Interviewer: The target is a DUF2283 domain-containing protein from Candidatus Woesearchaeota: MAKTLKGKGEIMYDFKYDILTIRMKDRNYSRSLKFRNFVADIDDKDYITGVRIFDASKVFDADKYILKKIYHADFSASVDDKHIVVELKFVSRYRNKILPLISDSKNFISNFSADVKSHMKLINSTTECKIEA

The starting nanobody, numbered sequentially, is: QVQLQESGGGLVQAGGSLRLSCAASGTTISSNDVGWYRQAPGKEREFVATITDLGYILYADSVKGRFTISRDNAKNTVYLQMNSLKPEDTAVYYCAVDESGLEIGNGKADYWGQGTQVTVSS

Predicted complex (target, then binder):
């Protein structure tokens, strides 16, 4: 049975490096799992508690100033035996407009074998977090 | 054989700056995850910063905005510029290279330097 972690989070955009960071508050960072365009941040209880998405303006096909002005986001991350699925929805305010960057969720799916999952010490879980900036 | 040589540590007052260097031989910095960890007395080794094999840069929250990792591929050397130093930055700083590449920040890497002491006084 998968465990569910819920909480409040924060979202930050590094304009210089084009990195969008989402993380849950009040968790003790332990390590990151590296994937092609993002890392998943793992806490000391082996839950995914955040992501850092590289080349974010290209990933979301969005102006960097739009990413800088995100004010609301919903984040979820799921781990099962074969997959990590990250789902993001967020809205931004730019030039006095509310611009949903993604009207539907953007999924980041990474596949791995059972041997790789065991080596990474991931647990089957769901992390859900709501962000207000 | 892979060898990593750190330099640039020392004693500095809070608010000051230091630049650490790590010269590598026997491996290619640009082809691997390369970065910095630190260990304070009585504590576990903690992640500071890395440049991934794809060139992406990651920082620990405790140093973001104050530290800058960079590399010079022609010299096969990685650097850590440390600004606005605080007493809690006091630690032995280690250069690390990880050729297997699946995890970052877990205190494990394929190769480690011997470390350089950084001491920040108040």
């Amino acid at each position: 049975m998968a465990k569910t972690l819920k909480g409040k989070g924060e979202i930050m955009y590094d304009f210089k490096y084009d990195i969008l960071t989402i993380r849950m508050k009040d968790r003790n960072y332990s390590r990151s799992l590296k994937f092609r365009n993002f890392v998943a941040d793992i806490d000391d209880k082996d839950y995914i508690t955040g992501v850092r998405i590289f080349d974010a303006s290209k990933v979301f096909d969005a102006d960097k100033y739009i990413l800088k002005k995100i004010y609301h986001a919903d984040f979820s991350a799921s781990v099962d035996d074969k997959h990590i699925v990250v789902e993001l929805k967020f809205v931004s305010r730019y030039r006095n407009k509310i611009l949903p960057l993604i009207s539907d969720s953007k999924n980041f799916i990474s596949n791995f074998s059972a041997d790789v999952k065991s080596h990474m010490k991931l647990i089957n879980s769901t992390t859900e977090c709501k962000i207000e900036a | 054989q892979v060898q990593l040589q750190e330099s640039g540590g020392g004693l500095v007052q809070a608010g000051g700056s230091l630049r650490l260097s790590c010269a590598a031989s026997g491996t290619t910095i640009s082809s691997n995850d390369v970065g910095w960890y630190r260990q304070a007395p009585g504590k576990e080794r903690e992640f500071v910063a890395t440049i991934t094999d794809l060139g992406y840069i990651l920082y620990a929250d405790s140093v973001k905005g104050r530290f800058t990792i960079s590399r010079d591929n022609a010299k096969n050397t990685v650097y850590l510029q440390m600004n606005s130093l605080k007493p809690e930055d006091t630690a032995v700083y280690y250069c690390a290279v990880d050729e297997s590449g699946l995890e970052i920040g877990n205190g494990k890497a394929d190769y480690w330097g011997q470390g350089t002491q950084v001491t920040v006084s108040s």

Designer: Every structure and change in binding discussed here is computed, not measured.

Interviewer: What does L102E do in the binder's CDR3?

Designer: Predicted binding is much weaker. Leu102 lies against the target's Met120 and forms a backbone hydrogen bond with target Lys34. Glutamate puts a charge at that hydrophobic contact, but the candidate has no reliable bound structure, so the cause is uncertain.

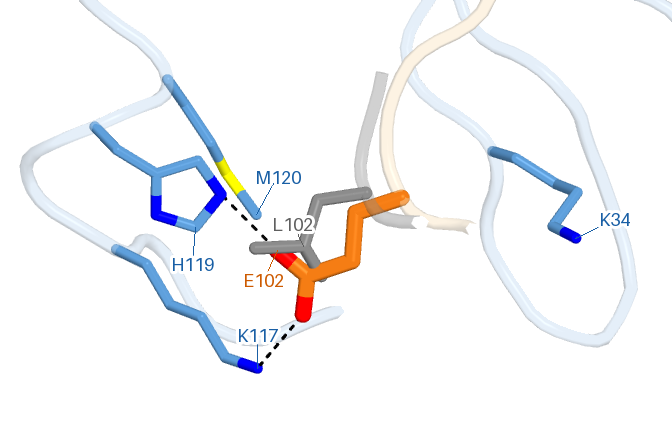
L102E near target Lys34, His119 and Met120, with the old side chain gray, the new one orange and target residues blue. The close-ups each come from a single predicted structure, whose polar contacts are dashed; the text goes by what most predictions agree on, which may be fewer bonds.

Interviewer: What about D33M/L58F/I104R, spanning all three CDRs?

Designer: The modelled interface deteriorates sharply, and the binder's placement becomes uncertain. Methionine cannot keep Asp33's salt bridge to target Lys34, and arginine brings positive charge to where Ile104 touches that lysine. Phenylalanine adds bulk where Leu58 meets target Val39, Arg52 and Phe54. Any of these could be responsible.

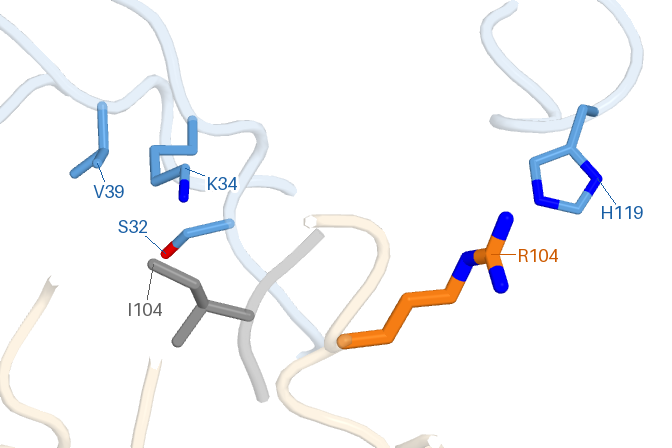
I104R laid onto the parent's pose, near target Ser32 and Lys34.

Interviewer: And Y56F, in CDR2?

Designer: Predicted affinity is far lower. Tyr56 rests against the target's Phe54 and Asp55, hydrogen bonding to the latter. Phenylalanine keeps the ring but lacks the hydroxyl, which may matter in this parent, although no dependable pose emerges to confirm it.

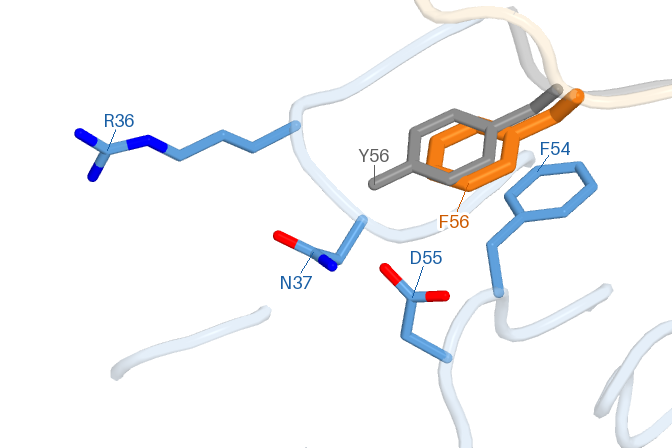
Y56F beside target Phe54 and Asp55.

Interviewer: How does L102W/E103V/G105Y fare in CDR3?

Designer: The predicted effect is strongly negative, with no settled binding mode. Valine removes Glu103's salt bridge to target Arg31. Large rings replace Leu102 and Gly105, which only grazes target Tyr29, Ser30 and Arg31. Lost charge pairing and crowding are both plausible.

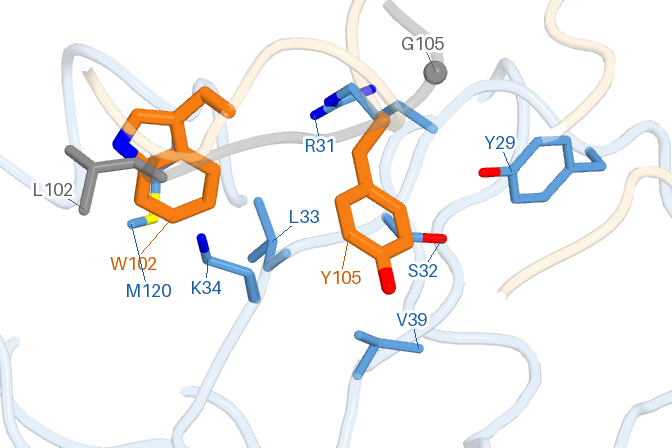
L102W and G105Y laid onto the parent's pose, near target Tyr29, Arg31, Lys34 and Met120.

Interviewer: What happens with L58I, in CDR2?

Designer: It makes predicted binding much weaker, leaving no convincing pose. Isoleucine is as hydrophobic as leucine but branches closer to the backbone. I infer that shape matters where Leu58 fits against target Val39, Arg52 and Phe54.

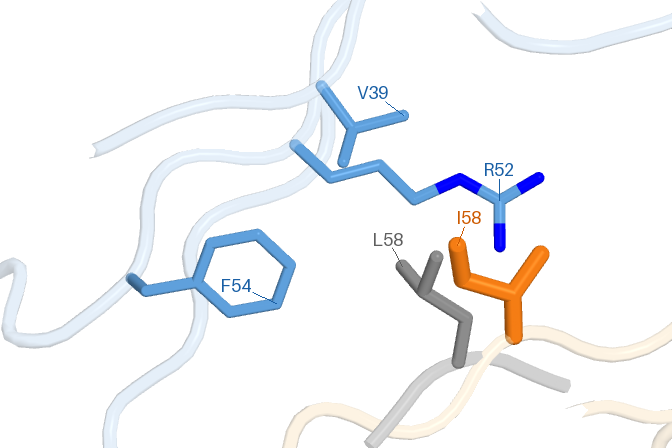
L58I among target Val39, Arg52 and Phe54.

Interviewer: And L54D/G101E/G105Q, across CDR2 and CDR3?

Designer: Predicted affinity falls steeply, and the complex is poorly defined. In the parent, Leu54 leans on target Arg36, and Gly101's backbone hydrogen bonds to target Lys34. Acids might seem suited to those basic partners, but replacing Gly101 and Gly105 could crowd or stiffen the loop. The individual effects cannot be separated.

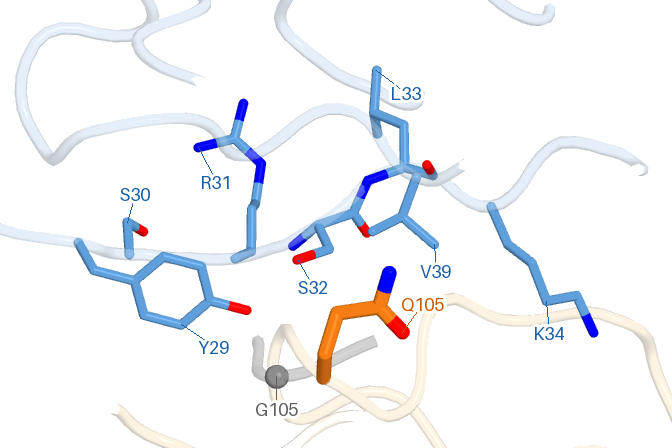
G105Q laid onto the parent's pose, near target Tyr29, Ser30 and Arg31.

Interviewer: What does N106G do in CDR3?

Designer: The modelled interface improves, so this candidate becomes the parent. Asn106 sits against target Arg31, whereas glycine hardly reaches it. The binder's Glu103 now packs against that arginine and gives up its contact with target Leu33. Removing the side chain may let the loop settle more comfortably.

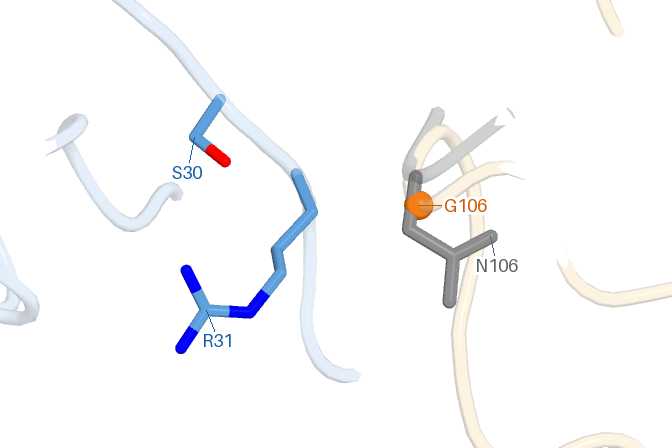
N106G near target Ser30 and Arg31.

Interviewer: How about T52I/L102I/G105L, in CDR2 and CDR3?

Designer: Its predicted effect is heavily negative, and no trustworthy pose remains. Thr52, which touches target Lys34, loses its hydroxyl. Position 102 gains a branch near the backbone that bonds to the same lysine, and position 105 gains bulk. Any of these might disturb the fit along the target's strand.

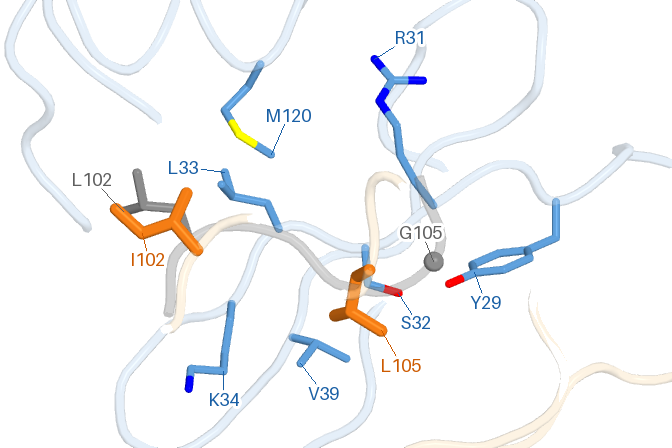
L102I and G105L laid onto the parent's pose, near target Arg31, Lys34 and Met120.

Interviewer: And Y56D/L58Q/Y59R, all in CDR2?

Designer: Predicted binding is far weaker, with the binder's position unresolved. Tyr56 and Leu58 both cover target Phe54, and their polar replacements probably suit it poorly. The candidate also puts an acid near target Asp55, and an arginine where Tyr59's backbone bonds to target Arg52. Repulsion could contribute at either site.

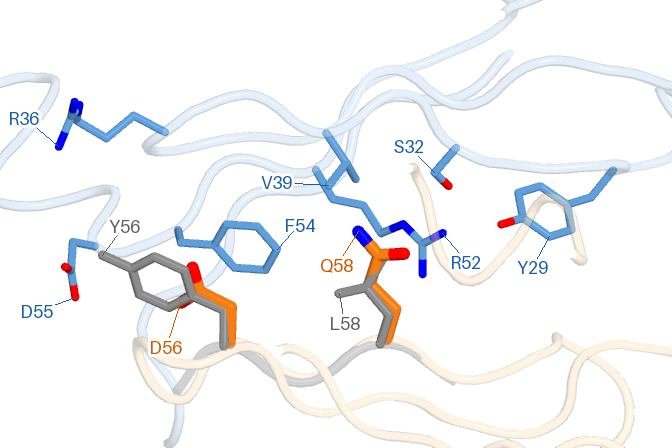
Y56D and L58Q laid onto the parent's pose, near target Arg52, Phe54 and Asp55.

Interviewer: What does Y59D do by itself?

Designer: Predicted affinity is higher, and Asp59 is carried forward. The backbone hydrogen bond to target Arg52 disappears, and aspartate makes only glancing contact there. A negative charge may suit that basic neighborhood, but no salt bridge appears, so the contacts do not explain the gain.

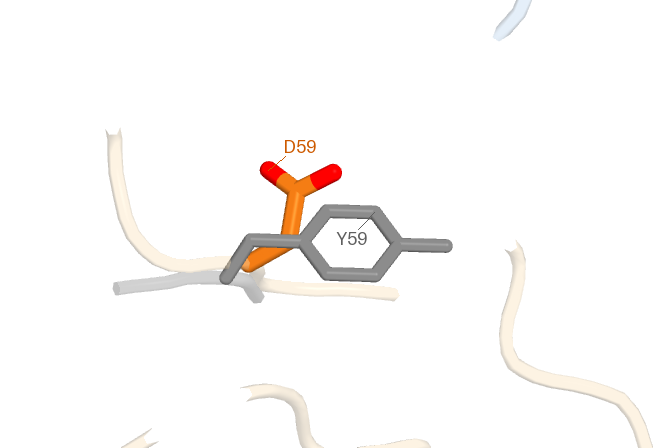
Y59D, with no target residue close enough to be drawn.

Interviewer: What follows from L54T/L102P/I104R, in CDR2 and CDR3?

Designer: The modelled interface deteriorates greatly and has no consistent arrangement. Leu54 only brushes target Arg36 in this parent. Proline lacks an amide hydrogen and could disrupt Leu102's backbone pairing with target Lys34. Arginine again brings like charge toward that lysine, replacing an isoleucine that also bonds through the backbone with target Tyr29 and Ser32. None can be singled out.

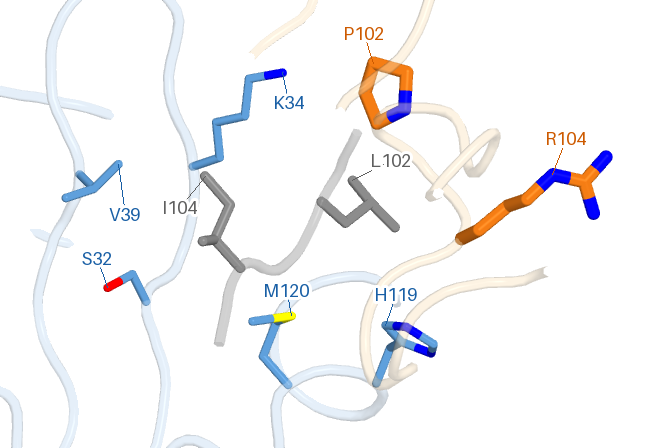
L102P and I104R laid onto the parent's pose, near target Ser32, Lys34 and Met120.

Interviewer: And T52V alone, in CDR2?

Designer: Predicted binding is much weaker. Valine touches target Lys34 just as threonine does, so the contacts offer no explanation. The side chains are similar in shape, suggesting that threonine's hydroxyl matters, perhaps by supporting the loop.

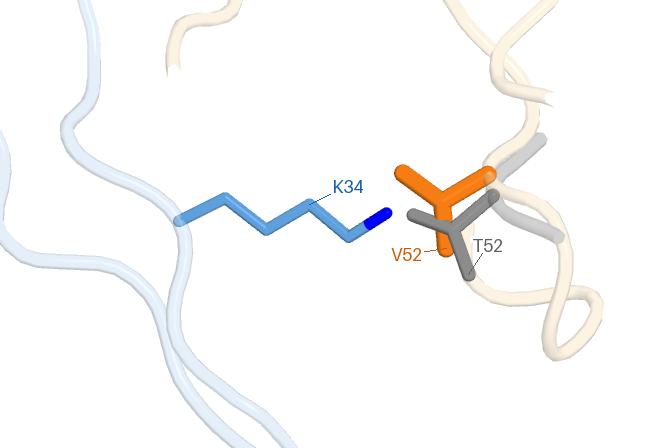
T52V beside target Lys34.

Interviewer: What does L102E do in the current parent?

Designer: This time predicted affinity is essentially unchanged, and the parent stays. Glu102 keeps the backbone bond with target Lys34 and adds a hydrogen bond to His119, in a target helix. Glu103 regains target Leu33, but Asp33 and Thr52 stop packing against target Lys34, and Leu58 leaves target Val39. Gains and losses may cancel. With Gly106 and Asp59 present, the glutamate is evidently tolerated.

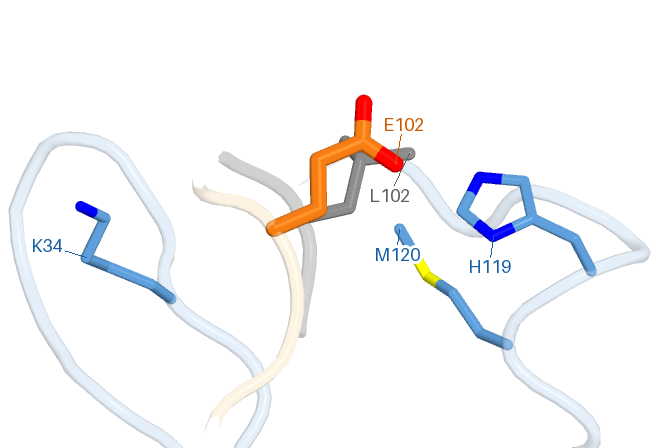
L102E near target Lys34, His119 and Met120.

Interviewer: And combined with CDR2 prolines, as I57P/D59P/L102E?

Designer: The predicted effect is positive, making this the new parent. Pro57 keeps Ile57's contact with target Tyr17, Pro59 has no lasting target contact, and Glu102 again bonds with target Lys34 and His119. Thr52 shifts from target Lys34 to Phe54, and Asp33 loses its packing on that lysine. Tyr56 gains target Ile19 while losing its hydrogen bond to target Asp55, so that bond is dispensable here. The prolines may hold CDR2 in a useful shape, though neither is tested alone.

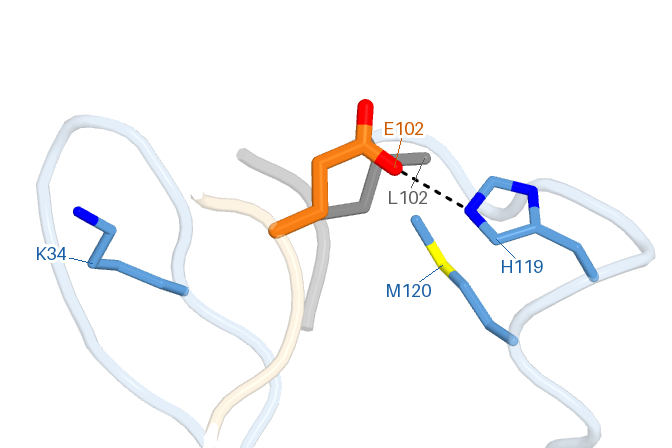
L102E in the proline-containing candidate, near target Lys34, His119 and Met120.

Interviewer: What does E102L do with those prolines in place?

Designer: It lowers predicted affinity, so Glu102 stays. Leucine keeps the backbone bond to target Lys34 but trades the hydrogen bond with target His119 for contact with Met120. Asp33 packs against target Lys34 again, while Thr52 loses target Phe54. This isolates a benefit from glutamate in this parent, possibly through the histidine contact.

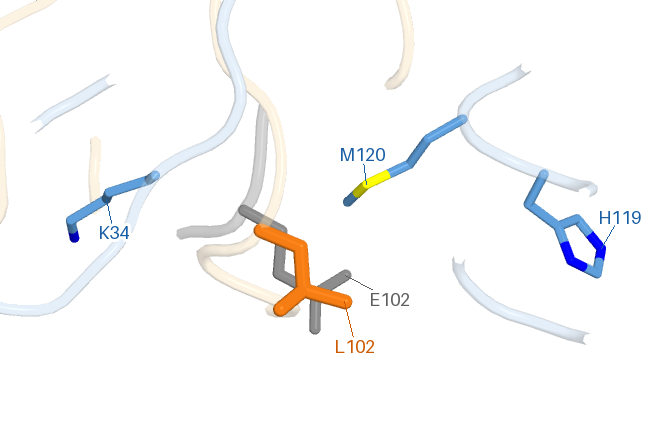
E102L near target Lys34, His119 and Met120.

Interviewer: Which design is best overall?

Designer: The one carrying I57P/Y59P/L102E/N106G relative to the start, with much stronger predicted binding and a confidently modelled interface.

Its sequence is: QVQLQESGGGLVQAGGSLRLSCAASGTTISSNDVGWYRQAPGKEREFVATITDLGYPLPADSVKGRFTISRDNAKNTVYLQMNSLKPEDTAVYYCAVDESGEEIGGGKADYWGQGTQVTVSS

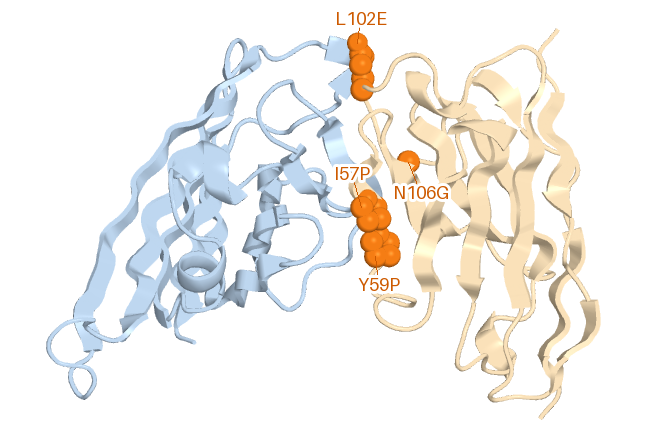
The final complex, with the target pale blue, the binder pale orange and side chains differing from the start as orange spheres.

Interviewer: What does this target want from a binder?

Designer: The predictions favor acids facing its basic residues: binder Asp33 and Asp53 pair with target Lys34, and framework Asp61 with target Arg23. They also favor CDR3 backbone pairing, from binder positions 102 and 104 to target Lys34 and Ser32, with Ile104 and Glu103 packing along that strand. Glutamate at binder position 102 can reach target His119, but its value depends on the surrounding sequence.

Around target Phe54, the predictions favor the binder's small polar Thr52, aromatic Tyr56 and aliphatic Leu58, where even conservative substitutions are costly. Glycine suits binder position 106, and prolines fit at 57 and 59.

Larger residues at binder position 105 and arginine at 104 are reasonable things to avoid, although both appear only alongside other substitutions. The binder's Lys108 still lies near target Lys121, a possible repulsion that remains untested.